Student: The target is a chalcone isomerase domain-containing protein from Acidobacteriota.

Target sequence: MRRWMVFALLLLLSGSSVGAGELAGVTLPDQVTVGGKNLALNGMGVRKKMMIKVYVAGLYLEQRSADPAAIVGSDSTKRVVMHFTTNMATKSKMDDAWREGFEANSPDSFAALADRVSTFIGFFGDMKDGDEIVLTVSPGAGTAAALNGEEKGTITGDDFGDALLKVWLGAHPPSEDLKAGLLGK

Starting nanobody: QVQLVESGGGLVQAGGSLRLSCAVSGRSISSVNMGWFRQAPGKEREFVATIFSFDGSTLYADSVKGRFTISRDTAKNMVFLQMNSLKIEDTALYYCAVREKRTLYRAGKPEKYNYWGQGTQVTVSS

Here is the predicted structure of the unmutated complex.
């Protein structure tokens, strides 16, 4: 008897036309195909500052994982989507947040990354509600950045890609709740 | 002015294949997101597939994933939908659509698309 009720619940869920994750009013697709590879939405989290929701992030992986070290060290393609939910994320605040995130989570390599970090943050300006940053880390090919569907550039080096992922998944994330959300927790 | 002209529809037996084409004028498809939608009689227009302009990544409705492939030829300014393993429930009028906002947010929602073609009929028989 309990098994047919489980099947009935699954039939109700099978009516969905597009699978999506939703958090804090932001909807992101459950999966995307990038360069012929299926990436699944591993998790979503909210970046807050002073009780303001700054952005909702989604982490896409070829295989789901809750292990930050396995994610960062993987040879697979990774994608981080940042969907902004405020008009108060000025360029100056974003630049400071990026540099702080890289330095706090990759202190021993930050000197070697510094010029590339400056190039990377130069891709972005003031962020507005509804703006999207898409970051695609492809080991061996670099880290591609797009803003609102416009390609901004690619930063070379697997060390940069690893350090970028550690901004959210490292020892000093913007918050433990954001990190846990991206890990699917 | 943006215009979209779909073609390639027709009658096909279940299990068969069709390839739909969409010729776009008035806008470069490399600068917009392109989508396919469908509408069966008595039903709401539903999402089928989208291709994102920034890297050609794609998104599919669960009902067509693994069977349908969206693609584009940016030099010819054309978008395609390859439909394999067709089912009777795939019978619908198929629309090509342009979304100027190129974000992932609500990429499957018809109200987010700015321009639409007239559609091409696909009929799948048993």
């Amino acid at each position: 008897m309990r098994r047919w009720m489980v099947f009935a619940l699954l039939l109700l869920l099978s009516g969905s036309s597009v699978g999506a994750g939703e958090l804090a009013g932001v909807t992101l697709p459950d999966q995307v195909t990038v360069g012929g590879k299926n990436l699944a939405l591993n998790g979503m989290g909210v970046r807050k500052k002073m009780m303001i929701k700054v952005y909702v992030a989604g982490l896409y992986l070829e295989q789901r994982s809750a292990d930050p070290a396995a994610i960062v060290g993987s040879d697979s393609t990774k994608r981080v989507v940042m969907h902004f939910t405020t008009n108060m994320a000025t360029k100056s605040k974003m630049d400071d947040a990026w540099r702080e995130g890289f330095e706090a989570n990759s202190p021993d390599s930050f000197a070697a990354l510094a010029d590339r970090v400056s190039t990377f943050i130069g891709f972005f300006g003031d962020m507005k509600d509804g703006d999207e940053i898409v970051l695609t880390v492809s080991p061996g090919a670099g880290t591609a950045a797009a803003l609102n569907g416009e390609e901004k550039g690619t930063i070379t080096g697997d060390d940069f890609g690893d350090a970028l992922l550690k901004v959210w998944l490292g020892a000093h994330p913007p918050s433990e709740d954001l990190k846990a959300g991206l890990l699917g927790k | 002015q943006v215009q979209l002209v779909e073609s390639g529809g027709g009658l096909v037996q279940a299990g068969g294949s069709l390839r739909l084409s969409c010729a776009v004028s008035g806008r470069s498809i490399s600068s917009v997101n392109m989508g396919w939608f469908r509408q069966a009689p008595g039903k709401e227009r539903e999402f089928v597939a989208t291709i994102f302009s920034f890297d050609g990544s794609t998104l599919y409705a669960d009902s067509v994933k693994g069977r349908f492939t969206i693609s584009r030829d940016t030099a010819k300014n054309m978008v395609f939908l390859q439909m394999n393993s067709l089912k009777i429930e795939d019978t619908a009028l198929y629309y090509c659509a342009v979304r100027e906002k190129r974000t992932l947010y609500r990429a499957g929602k018809p109200e987010k698309y700015n321009y639409w073609g007239q559609g091409t009929q696909v009929t799948v028989s048993s």

Tutor: All structures and outcomes here are computed predictions, with no experiment behind them.

Student: The first mutant is R102Y, in the binder's CDR3. The arginine rests against target G149 and hydrogen-bonds to its backbone. What happens?

Tutor: It is a far poorer predicted binder, with no reliable placement on the target. A rigid ring probably cannot reproduce the flexible arginine's approach to that backbone. The starting design remains the baseline.

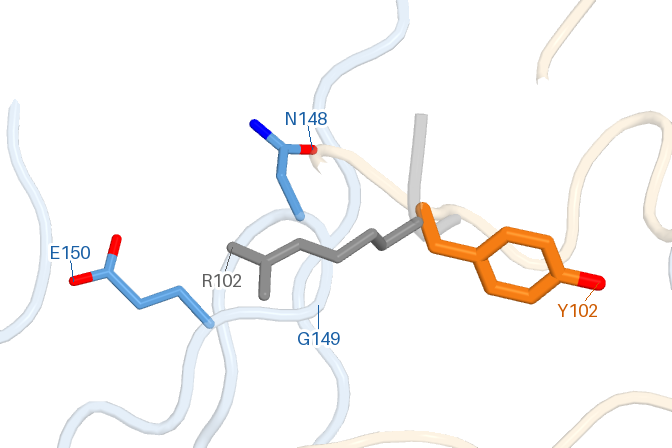
R102Y beside target N148, G149 and E150, with the old side chain gray, the new one orange and target residues blue. Here and below, any dashes link polar atoms that lie close in one sampled model; the discussion ignores those that don't recur across predictions.

Student: What about Y105D with N114D, both in CDR3? Y105 touches target V26 and H83, and its backbone bonds to target E132. N114 has no lasting contact.

Tutor: The calculation favors the pair, which becomes the baseline. D105 keeps the H83 and E132 contacts and adds a hydrogen bond to the backbone of target T27, while binder R106 gains bonds to the backbone of target G25 and T27. D114 makes no steady contact, so Y105D is the likelier contributor, though neither change is tested alone.

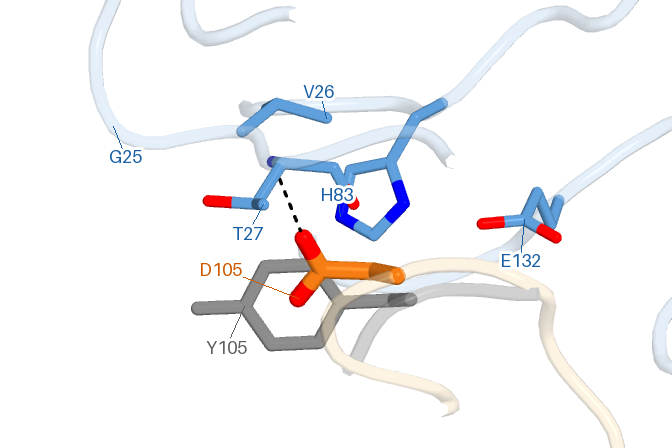
Y105D with target G25, V26, T27, H83 and E132.

Student: In CDR2, L59 lies against target V18 and P29. How does L59K fare?

Tutor: It is predicted to impair binding severely, and no convincing complex emerges. These nonpolar neighbors probably offer a charged amine nothing in exchange for the water it sheds.

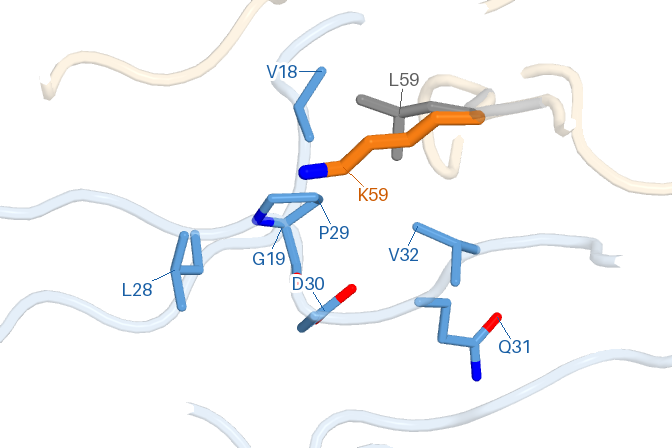
L59K overlaid on the earlier pose, near target V18, P29 and Q31.

Student: D55, also in CDR2, forms a salt bridge with target R79. And D55E?

Tutor: That is a poorer predicted binder. The bridge survives, but the longer side chain brings its charge near target E151, suggesting repulsion. Binder S57 also loses target V34, and binder R102 loses its bond to target G149.

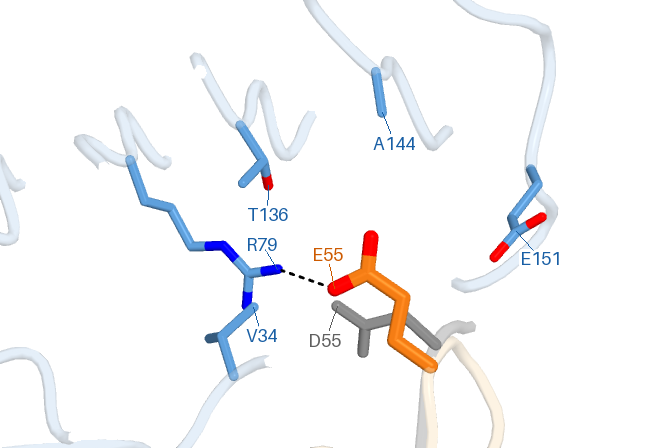
D55E with target V34, R79 and E151.

Student: Next is T103I with D105R. Binder T103 leans on target E132, while D105 contacts target T27, H83 and E132.

Tutor: The calculation strongly disfavors this mutant and cannot place it with confidence. Losing a hydroxyl beside an acid could hurt, as could the bulk and reversed charge at 105, but their effects cannot be separated.

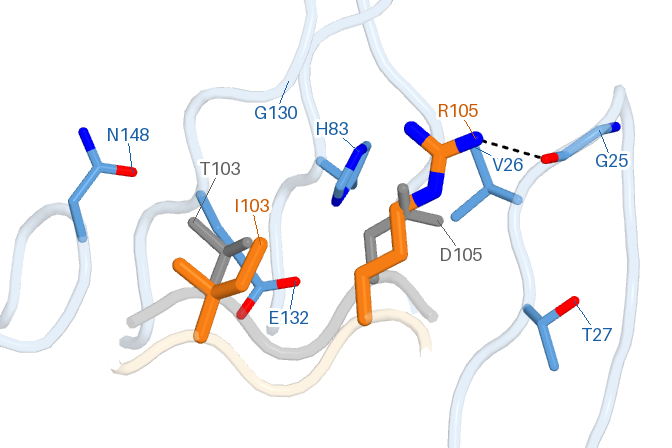
T103I and D105R near target T27, H83 and E132.

Student: Suppose N33D, D105E and G108L come together. Binder N33, in CDR1, has no stable contact, D105 has those same partners, and G108, in CDR3, only grazes target V18.

Tutor: Together they are predicted to improve binding, and all three enter the baseline. L108 settles against target V18 and P29, plausibly covering nonpolar surface that glycine leaves open. E105 keeps H83 and E132, D33 has no regular partner, and binder D62 gains a backbone bond with target S17. The bonds to target G25 and T27 disappear, as does binder L59's contact with V18. No single change can take the credit.

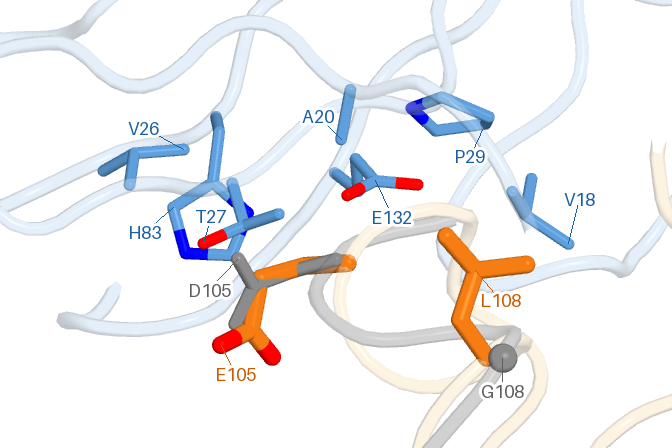
D105E and G108L with target V18, P29, H83 and E132.

Student: S53 in CDR2 just brushes target G149. What does S53W do?

Tutor: Predicted binding is greatly impaired, leaving no dependable pose. There may be no room for so large a ring beside that target loop.

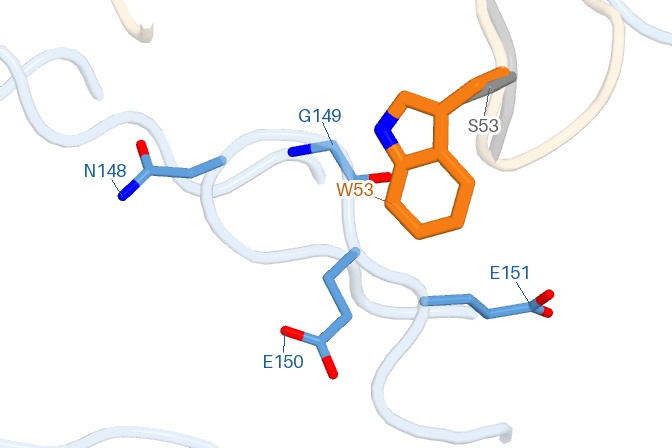
S53W superimposed on the earlier pose, beside target N148 through E151.

Student: How about T58S, R102P and K109N? T58 in CDR2 pairs backbone to backbone with target T33, R102 bonds to target G149, and K109 in CDR3 skims target T27.

Tutor: This is a much poorer predicted binder, with no trustworthy arrangement. Proline is a reasonable suspect, since it removes hydrogen-bond donors and constrains the loop, but the other changes may contribute.

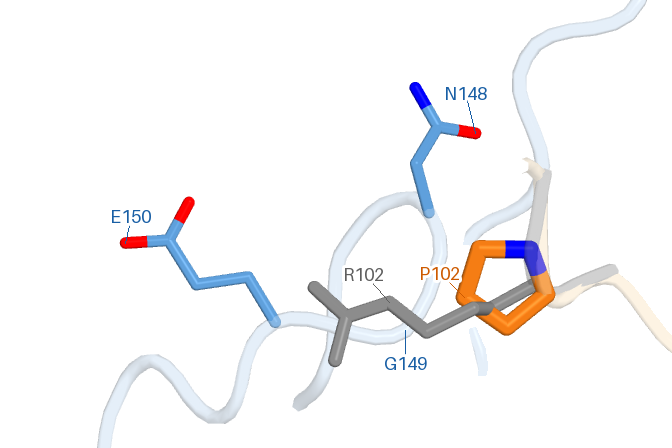
R102P near target N148, G149 and E150.

Student: Another mutant combines V32F, E105A and L108G. Binder V32, in CDR1, lacks a steady partner, E105 meets target H83 and E132, and L108 covers target V18 and P29.

Tutor: It is heavily disfavored by the calculation, and its position is unresolved. Trimming two contacting side chains probably costs packing, while phenylalanine could disturb the binder's own loops.

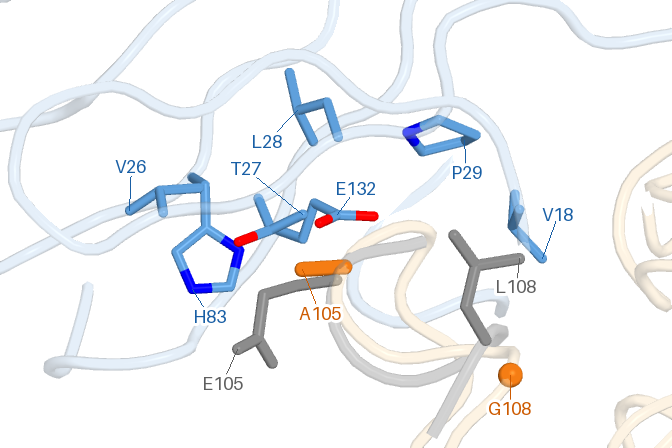
E105A and L108G with target V18, P29, H83 and E132.

Student: And F54N, L104M and L108V? F54 in CDR2 sits on target V134, A146 and G149. Both leucines touch target P29, with L108 also reaching V18 and the L104 backbone bonding to E132.

Tutor: The mutant is a far poorer predicted binder and finds no clear docking position. Three hydrophobic contacts change at once, so lost packing is plausible, without an identifiable culprit.

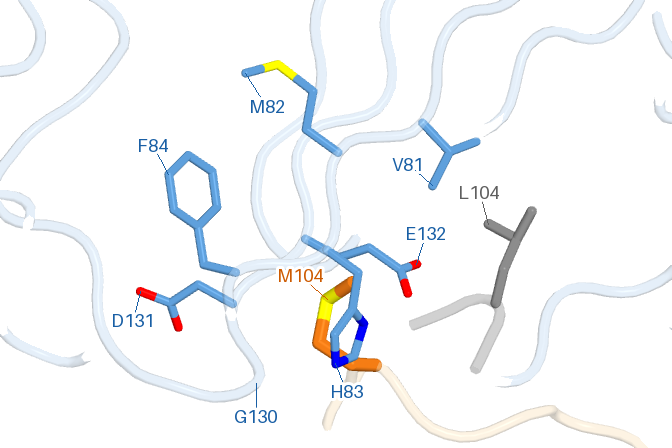
L104M laid onto the earlier pose, near target V81, H83 and E132.

Student: What of S57R with L104E? S57 in CDR2 touches target V34, and L104 again contacts target P29 and E132.

Tutor: These changes are predicted to impair binding sharply, with no credible complex. Each puts a charge at a nonpolar contact, so either could be responsible.

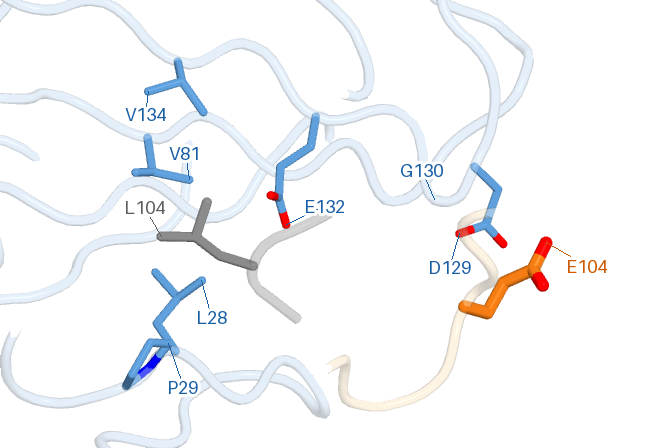
L104E overlaid on the earlier pose, near target P29, V81 and E132.

Student: R106 in CDR3 has no persistent target contact in the current baseline. Does R106T matter?

Tutor: It gives a better predicted binder and is carried forward. T106 has no steady contact either, but binder L59 now touches target Q31, E105 touches target T27, and R102 adds a backbone-to-backbone bond with target G149. The effect seems indirect, perhaps through the loop's shape.

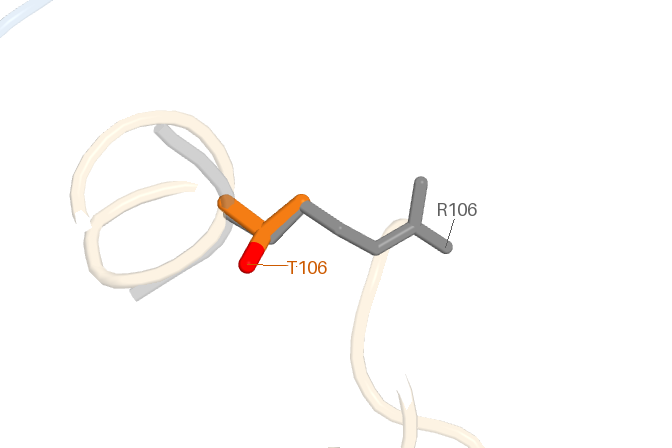
R106T, with no target residue close enough to draw.

Student: Then R102T with E105D? R102 holds target G149, and E105 contacts target T27, H83 and E132.

Tutor: The calculation strongly disfavors them. T102 bonds to the backbone of target N148 and G149, and D105 retains the same partners, but arginine's packing is gone, and binder L59 and D62 lose target Q31. Aspartate at 105 appears in an earlier favored mutant, which points toward R102T without isolating it.

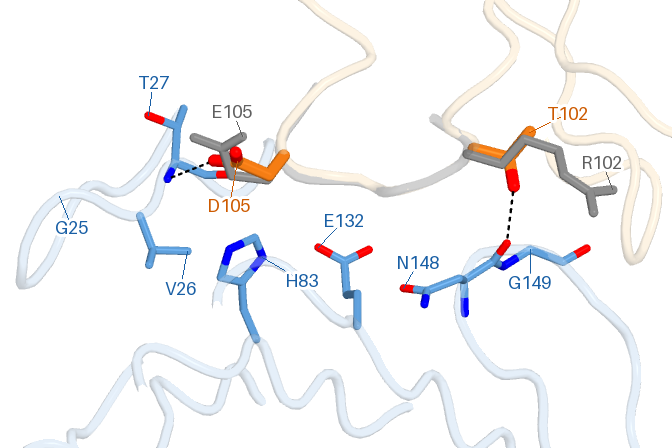
R102T and E105D with target T27, H83, E132, N148 and G149.

Student: Consider F54N, D55E and R102T. F54 covers target V134, A146 and G149, D55 pairs with target R79, and R102 also meets G149.

Tutor: Predicted binding is much poorer, and the pose is uncertain. D55E is already disfavored alone, and removing the neighboring ring and the arginine probably weakens this region further.

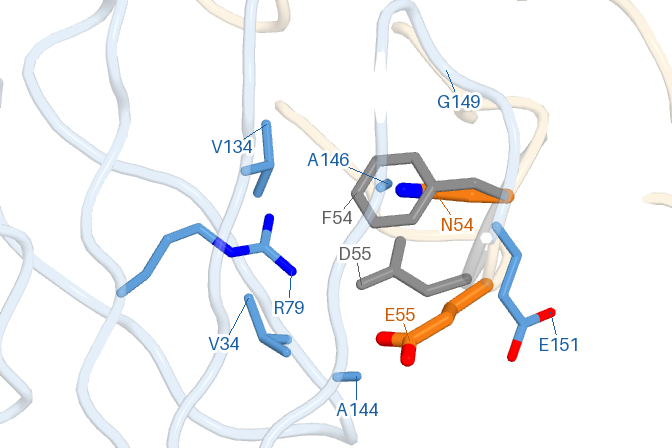
F54N and D55E superimposed on the earlier pose, near target R79, V134, A146 and E151.

Student: What about S57L alone, where the serine touches target V34?

Tutor: It is predicted to impair binding greatly. Leucine contacts target V32 instead, and binder L59 and D62 lose target Q31. The extra bulk may shift this stretch of the binder, which would also fit the mutant containing S57R.

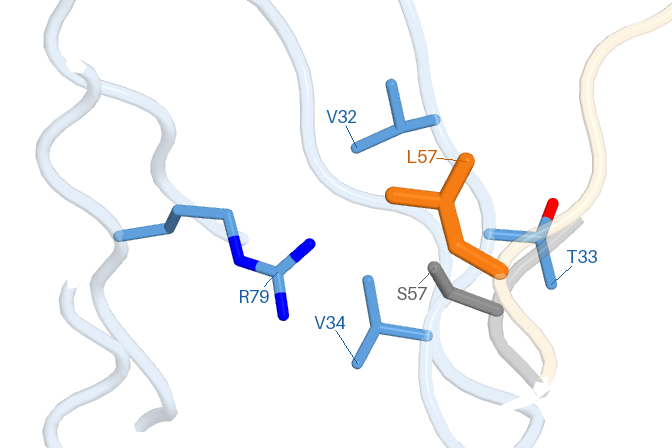
S57L with target V32, T33, V34 and R79.

Student: Binder L59 now rests on target P29 and Q31. How does L59R compare?

Tutor: It is strongly disfavored by the calculation, with no settled binding mode. As with lysine, a long, charged side chain seems ill suited to packing against proline here.

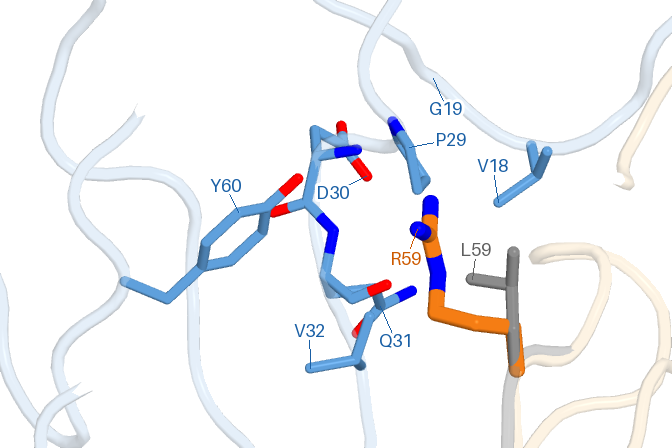
L59R laid onto the earlier pose, near target V18, P29 and Q31.

Student: And R102L with L108I? The arginine bonds to target G149, and the leucine spans target V18 and P29.

Tutor: That makes a much poorer predicted binder. L102 has no lasting contact, consistent with a side chain unable to hydrogen-bond, and I108 keeps only V18. Binder E105 loses its backbone bond to target E132, and L59 and D62 lose target Q31. New contacts from D62 to target G19 and L104 to E132 apparently do not compensate.

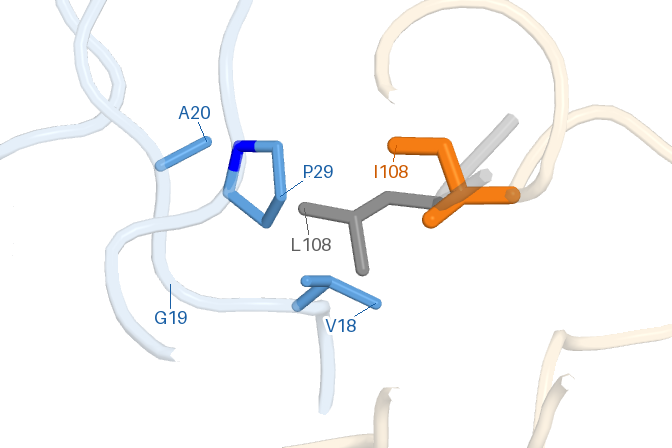
L108I with target V18, G19, A20 and P29.

Student: What happens with E105D and L108M? E105 meets target T27, H83 and E132, while L108 lies on target V18 and P29.

Tutor: The pair is predicted to impair binding substantially, so the baseline stands. M108 keeps both partners. D105 still touches H83, but loses T27 and the backbone bond, and its charge sits near E132. Repulsion may contribute, although contacts with target Q31 and Y60 also vanish, and methionine cannot be cleared.

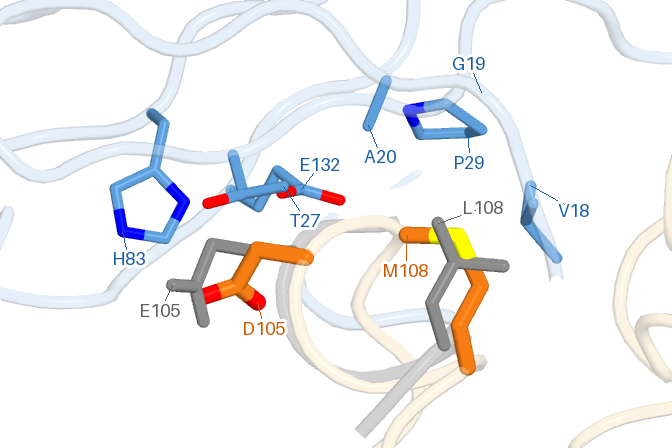
E105D and L108M with target V18, P29, H83 and E132.

Student: Which design is best overall?

Tutor: The one carrying N33D, Y105E, R106T, G108L and N114D. It is a far better predicted binder than the start, with a confidently modelled interface.

Final sequence: QVQLVESGGGLVQAGGSLRLSCAVSGRSISSVDMGWFRQAPGKEREFVATIFSFDGSTLYADSVKGRFTISRDTAKNMVFLQMNSLKIEDTALYYCAVREKRTLETALKPEKYDYWGQGTQVTVSS

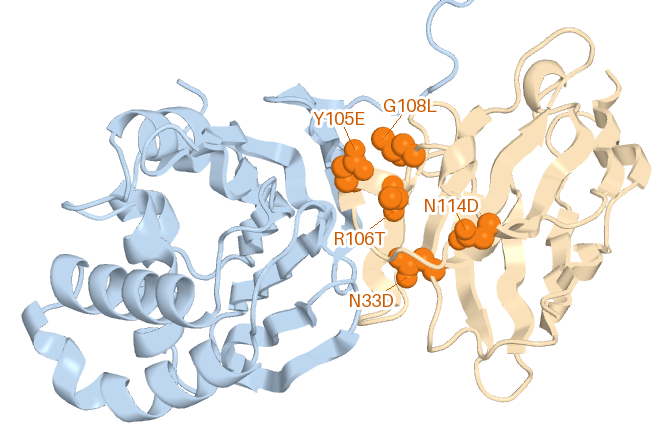
The final complex, with the target pale blue, the binder pale orange and side chains that differ from the start as orange spheres.

Student: What does this target want from a binder?

Tutor: The predictions favor an interface carried by CDR2 and CDR3, supported by framework residues F47, A61, D62 and K65. Hydrophobic side chains supply much of the packing: F54 on target V134 and A146, and leucines at 59, 104 and 108 around target P29. The favored polar contacts are a short aspartate at 55 for target R79, arginine at 102 for target G149, and glutamate at 105 against target T27 and H83. The binder's backbone bonds to target T33 from position 58, and to target E132 from 104 and 105. Just outside the interface, threonine is preferred to arginine at 106.

The calculation argues against positive charge at 59, bulk at 53 or 57, a longer acid at 55 and replacing R102. It also favors keeping F54, L104, E105 and L108, though that evidence comes only from combined changes.